The target was a putative bacterial pterin-4-alpha-carbinolamine dehydratase. Its site combined a helical face, bearing both hydrophobic and polar side chains, with a neighbouring strand and its flanking loops. All structures and binding outcomes described here were computed, and none was measured.

The target sequence was: MEKLRKEEAQDLIKRLKNWKLQDEQISAQWQFTDFTEAMVFINKVAILAERHGHHPEIFNVYNRVRLTLTTHDAGGLTQKDFDLAMAIDELLS

The starting design was an 82-residue minibinder: ELVPLYDIDPKKSDGKYSKVIVRIDEKDNGKAIFKFTFIDKDGKELKTLTKKDVDVDNIDDAVKLLVDEIGDDDEMRIKFLN

Structure prediction before any mutation:
């Protein structure tokens, strides 16, 4: 999978809801009602990650979740990062 | 197979568990099997909980098994093994 050009990543980020592009990564953060709802979201993300063969970094504190996506083998962002981010956005629609 | 690995703070669950492995085996029919393996600080598998026939669009009950076992705590660090 080839690393995206900056212009390509900037165009793709516009199609996402709550993601920010910085330092060859995209990230997003959510706040849920409680820990259980955060854990439900995290496990739904795990299902999507397995389907896509691509996995985010996940940080969780109680009801808050932050996801970070990058493609380590490419040294930056690839289409896989944006495909997974879009699928994650759809979980909350 | 990549599986989420949850690191548990030793102060939580009365120090009983240090890690949880979550395995999700998705079937072709929109159902999945969730398997939670609870591991102590020495790497010993203490308990396994399995929830079969989980609707991938409604995993709340399966996740509740995990939350009930480890407690509704404030902080957890989560890693996916790559």
């Amino acid at each position: 999978m080839e690393k995206l050009r900056k212009e390509e990543a900037q165009d793709l980020i516009k199609r996402l809801k709550n993601w920010k592009l910085q330092d060859e990564q995209i990230s997003a953060q959510w706040q849920f009602t409680d820990f259980t709802e955060a854990m439900v979201f995290i496990n739904k993300v795990a299902i999507l990650a397995e389907r896509h063969g691509h996995h985010p970094e996940i940080f969780n504190v109680y009801n808050r979740v932050r996801l970070t996506l990058t493609t380590h083998d490419a040294g930056g962002l690839t289409q896989k990062d944006f495909d997974l981010a879009m699928a994650i956005d759809e979980l909350l629609s | 197979e990549l599986v989420p690995l949850y690191d548990i703070d030793p102060k939580k669950s009365d120090g009983k568990y240090s890690k949880v492995i979550v395995r999700i085996d998705e079937k072709d029919n929109g159902k999945a099997i969730f398997k939670f393996t609870f591991i102590d600080k020495d790497g010993k598998e203490l308990k396994t909980l399995t929830k079969k026939d989980v609707d991938v669009d409604n995993i709340d009950d399966a996740v509740k098994l995990l939350v009930d076992e480890i407690g509704d705590d404030d902080e957890m660090r989560i890693k996916f093994l790559n």

Each mutant was built on, and compared with, the best design up to that point, termed the parent. An edit was carried forward only where stated.

The first edit, K64D, reversed the charge of a residue in binder helix 1 that had no consistent contact with the target. The mutant was classified as affinity-reducing in the prediction. It could not be placed reliably on the target, and the contacts did not explain the loss.

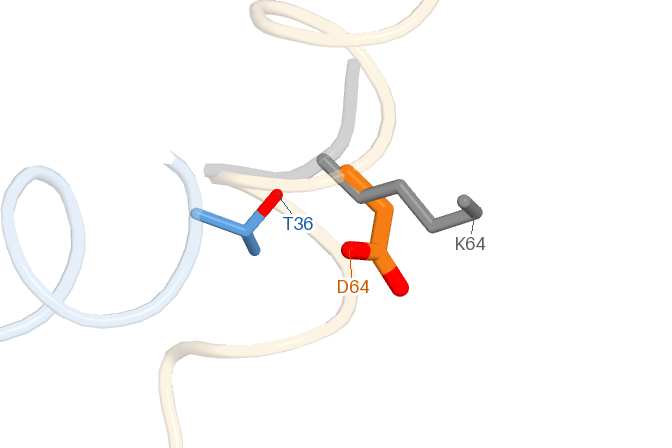
Binder edit K64D is shown with target T36, with the old side chain in gray, the new one in orange and the target residue in blue. Throughout, dashed lines are the polar contacts of just the one model drawn; the discussion ignores those that don't recur across predictions.

I59D, in the same helix, replaced an isoleucine that lay against target V40, N43 and K44. With this edit, the binder was predicted to hold the target far less firmly. No dependable bound arrangement emerged, probably because a short, charged side chain gave up hydrophobic packing and was costly to shield from water.

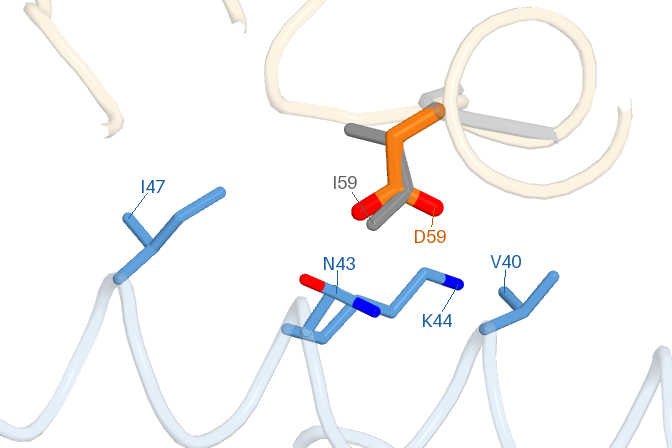
The I59D mutant is laid onto the parent's pose beside target V40, N43, K44 and I47.

F34H altered a phenylalanine in binder strand 3 that touched target N43. The binder carrying it underperformed the parent in predicted binding. Its position on the target was uncertain, but the smaller, more polar ring may have weakened either that contact or the binder's own packing.

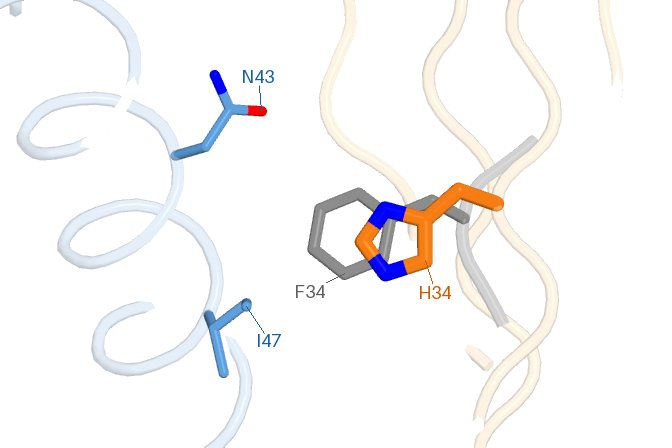
Binder edit F34H is shown with target N43 and I47.

I59H put histidine in place of the binder isoleucine resting on target V40, N43 and K44. This mutant was expected to bind less avidly than the parent. It too lacked a well-defined pose. Together, the two edits at this position suggested a preference for a nonpolar side chain, with a polar ring less damaging than a negative charge.

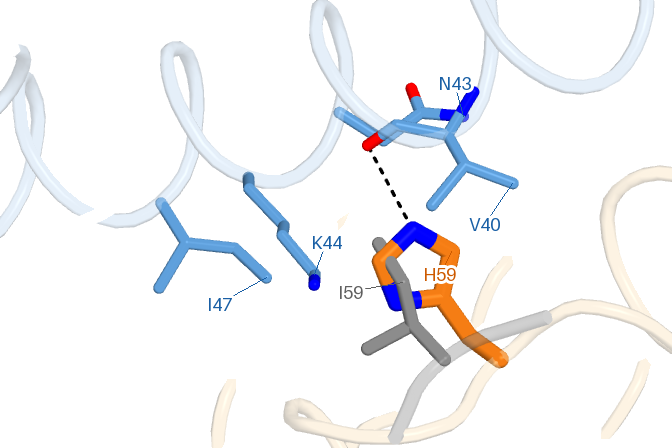
Binder edit I59H is shown with target V40, N43, K44 and I47.

D72A shortened a binder loop residue that leaned on target F35. Predicted binding went down. The complex was too uncertain for new contacts to be assigned, although alanine may have been too small to maintain the loop's contact with the target.

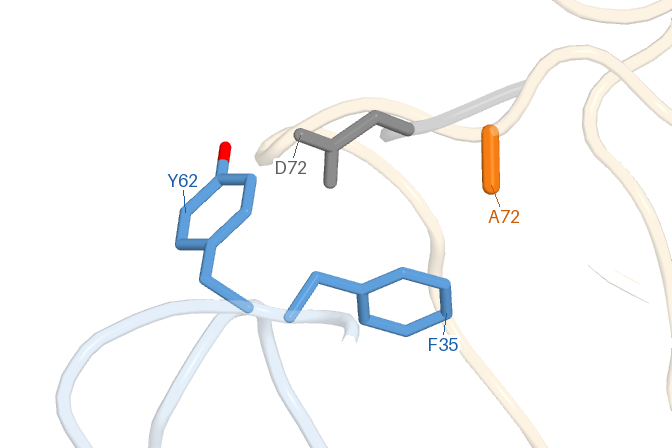
Binder edit D72A is shown with target F35 and Y62.

D73A made the same substitution at the next loop position, where aspartate only grazed target F35 and Y62. The modelled interaction was reinforced, and this mutant became the parent. Binder A73 settled against target F35, while binder D72, E75 and F80 gained contacts with target Y62, F59 and A49, respectively. Replacing a carboxylate beside an aromatic ring with a small nonpolar side chain probably let the loop and the following strand sit more snugly.

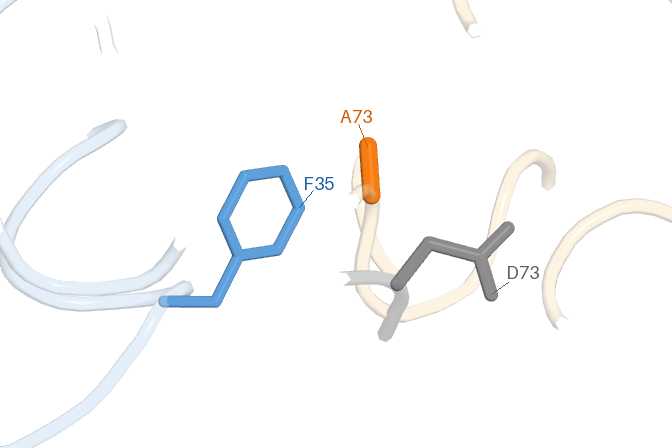
Binder edit D73A is shown with target F35.

P4L replaced a proline in binder strand 1 that made no lasting contact with the target. The prediction classed it as strongly affinity-enhancing, and it joined D73A in the new parent. L4 reached target A46, binder L2 gained target I47, and binder D74 packed against and hydrogen-bonded to target Y62. Binder F34 and D72 lost their respective contacts with target N43 and Y62. Leucine plausibly filled space over the small alanine, and it may also have regularised the strand by restoring the backbone NH that proline lacks.

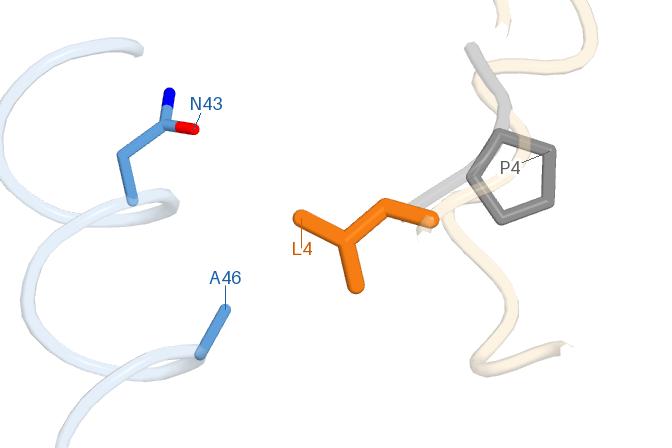
Binder edit P4L is shown with target N43 and A46.

I78K introduced a charge into binder strand 5, where isoleucine packed against target I42 and I58 and shared a backbone hydrogen bond with the latter. With lysine there, the binder held the target far less firmly in the prediction. No reliable pose remained, consistent with the high cost of burying a charge between hydrophobic side chains.

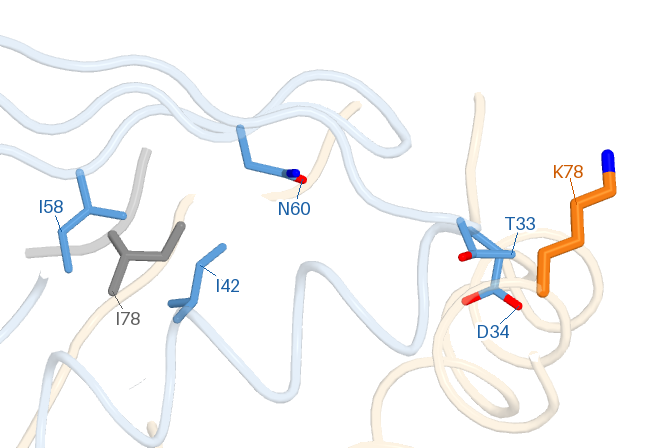
The I78K mutant is laid onto the parent's pose beside target T33, D34, I42, I58 and N60.

D72I exchanged the binder loop aspartate on target F35 for a branched hydrophobic residue. The resulting binder matched the parent in computed binding. I72 lay against target Y62 instead, so one aromatic contact appeared to substitute for another.

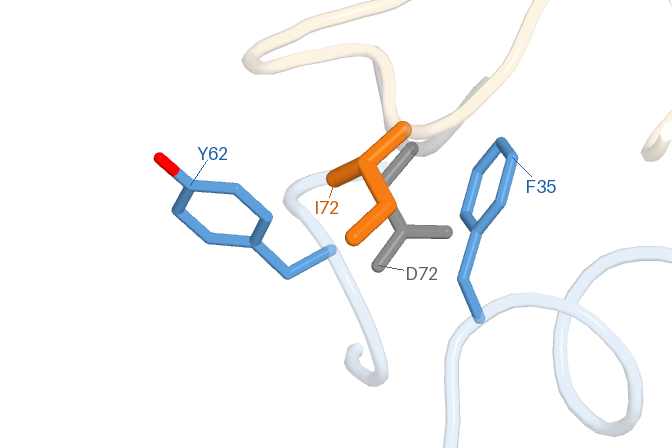
Binder edit D72I is shown with target F35 and Y62.

D72M replaced the same aspartate, still on target F35 in the parent, with a longer, flexible side chain. This mutant was expected to bind about as avidly as the parent. Methionine also moved to target Y62. Binder position 72 thus seemed to need reach more than charge, although alanine had been tried in an earlier parent and the comparison was indirect.

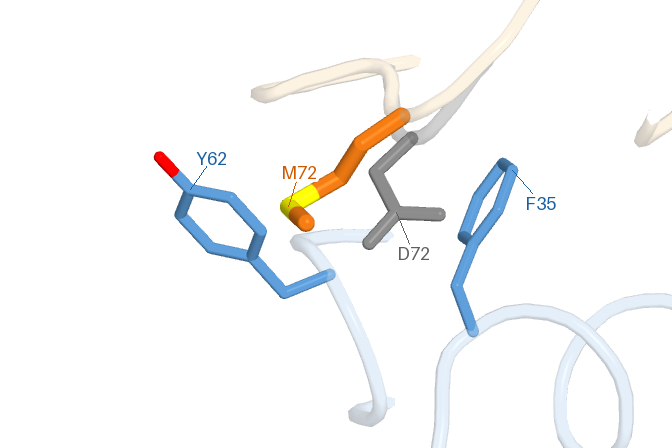
Binder edit D72M is shown with target F35 and Y62.

M76Q changed a methionine in binder strand 5 that touched target F35, M39 and N60 and paired with the backbone of N60. Predicted binding stayed roughly level. Glutamine lost F35 and M39 but kept its contacts with N60 and added a hydrogen bond to it, while binder I59 and L66 picked up target I47 and M39, respectively. These gains may have offset the lost hydrophobic packing.

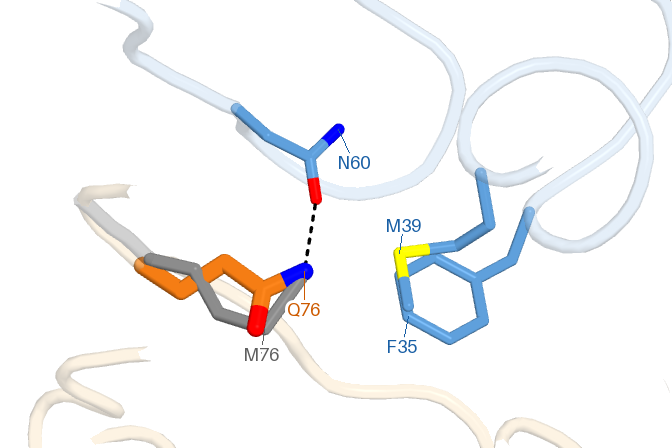
Binder edit M76Q is shown with target F35, M39 and N60.

I78W enlarged the binder residue seated on target I42 and I58. Owing to this edit, the modelled interaction was undermined. Tryptophan retained both contacts and the backbone hydrogen bond and also reached target M39, while binder F34 and I59 gained target N43 and V40. However, binder Y6 lost its packing with target M39 and its hydrogen bond to N43, and binder L2 lost target I47. The bulky ring probably disturbed the surrounding fit, suggesting that size mattered here as well as hydrophobicity.

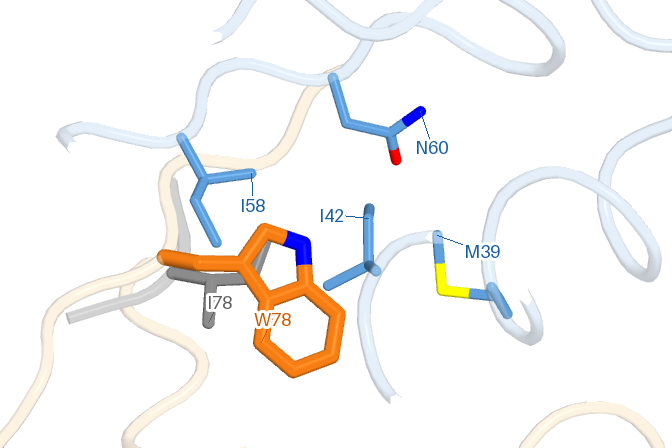
Binder edit I78W is shown with target M39, I42, I58 and N60.

E75I removed a charge from binder strand 5, where glutamate lay along target F59 and V61. The mutant was classified as about neutral for predicted affinity. I75 instead met target F35, M39 and N60, with backbone hydrogen bonding to N60. Binder M76 lost target F35, and backbone pairing with target Y62 passed from binder D74 to A73. The segment appeared to have slipped by one residue into a comparably favourable register.

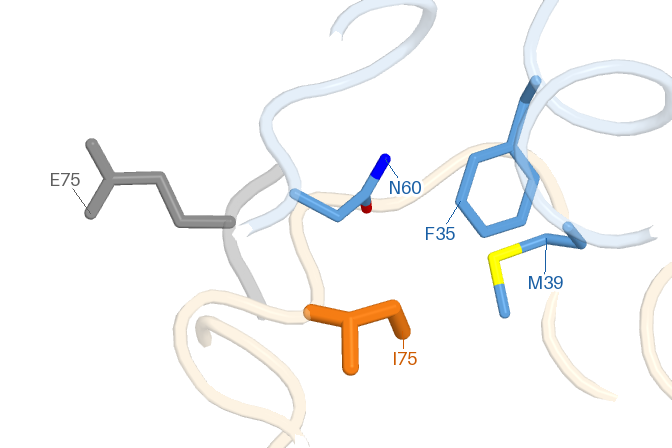
Edit E75I is shown with target F35, M39 and N60, with the parent laid onto the mutant's pose.

E75T substituted a small polar residue for that glutamate on target F59 and V61. With threonine, the binder was predicted to hold the target about as firmly. T75 likewise faced target F35 and M39 and hydrogen-bonded to N60, while binder D72 gained packing with target Y62 and binder D74 lost packing and a hydrogen bond there. Both beta-branched replacements seemed to trade one set of contacts for another of similar value.

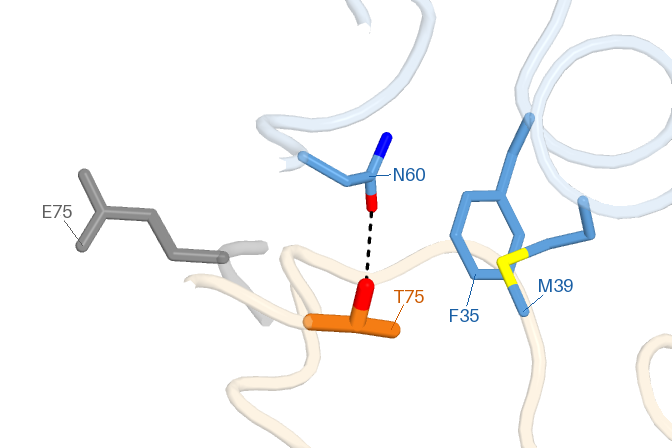
Edit E75T is shown with target F35, M39 and N60, with the parent laid onto the mutant's pose.

K12H altered a binder loop lysine that only brushed target Y62. The binder carrying it performed much like the parent in predicted binding. Histidine made no persistent contact with the target, suggesting that this peripheral position contributed little.

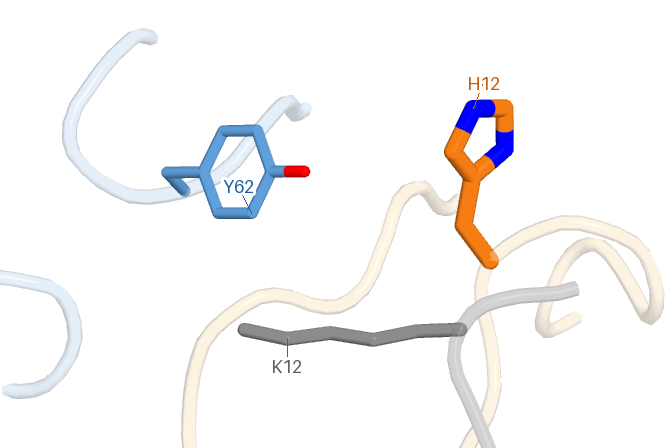
Binder edit K12H is shown with target Y62.

A73P placed proline at the binder loop position where alanine rested on target F35. The mutant was expected to bind with much the same strength as the parent. Proline preserved the contact, so either compact nonpolar residue apparently suited this spot.

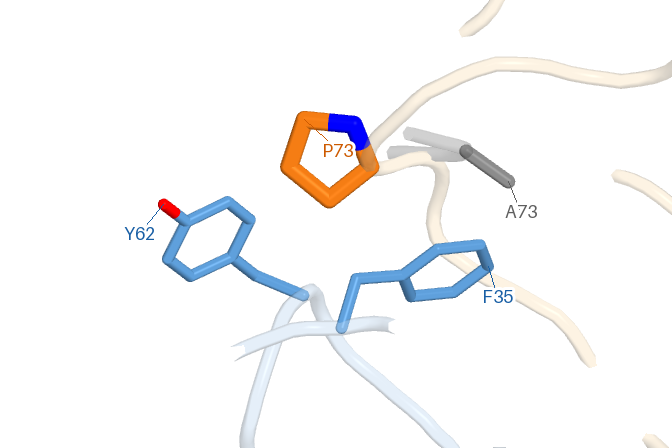
Binder edit A73P is shown with target F35 and Y62.

F80Y added a hydroxyl to the ring in binder strand 5 that nestled among target A46, A49, H55, P56 and I58. Predicted binding fell sharply. Tyrosine kept all of these contacts except A49. Binder D74 lost packing and a hydrogen bond with target Y62, although binder D72 gained contact with that residue and binder R77 formed a salt bridge with target E57. The largely nonpolar pocket probably offered the hydroxyl neither room nor a suitable partner.

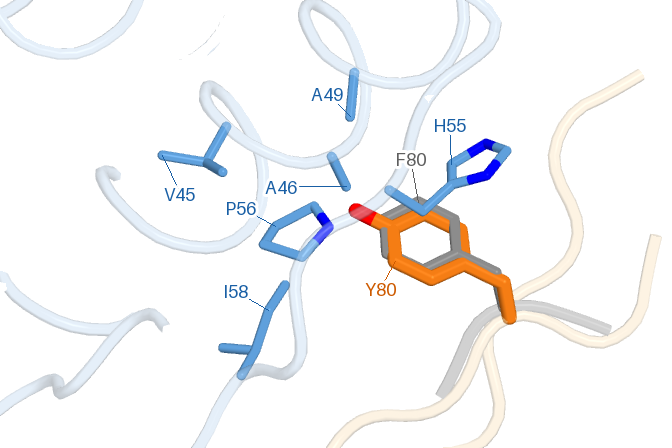
Binder edit F80Y is shown with target V45, A46, A49, H55, P56 and I58.

The best design overall therefore carried P4L and D73A. It was predicted to bind far better than the starting design, and its interface was modelled with confidence.

Its sequence was: ELVLLYDIDPKKSDGKYSKVIVRIDEKDNGKAIFKFTFIDKDGKELKTLTKKDVDVDNIDDAVKLLVDEIGDADEMRIKFLN

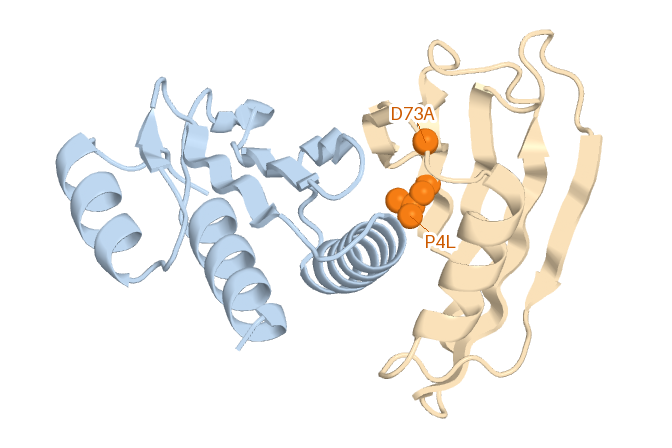
The whole final complex is shown with the target in pale blue, the binder in pale orange and the side chains changed by P4L and D73A as orange spheres.

Taken together, the predictions favoured a binder that paired its backbone with target I58, N60 and Y62 while covering the adjacent helical face with well-fitted nonpolar side chains. The most sensitive binder positions were I59 against target N43 and K44, I78 against target I42 and I58, and F80 in the pocket around target A46, A49 and P56. The first two fared best with a medium-sized aliphatic residue, and the third with an aromatic ring lacking a hydroxyl. Leucine at binder position 4, over target A46, and a compact nonpolar residue at position 73, on target F35, extended this interface.

Binder positions 12, 75 and 76 tolerated the replacements tried, and position 72 accepted larger hydrophobic residues, all without predicted gain. The predictions disfavoured aspartate or histidine at binder position 59, lysine or excess bulk at 78 and tyrosine at 80, as well as D72A, F34H and K64D. Added contacts helped little when they came at the expense of the surrounding fit.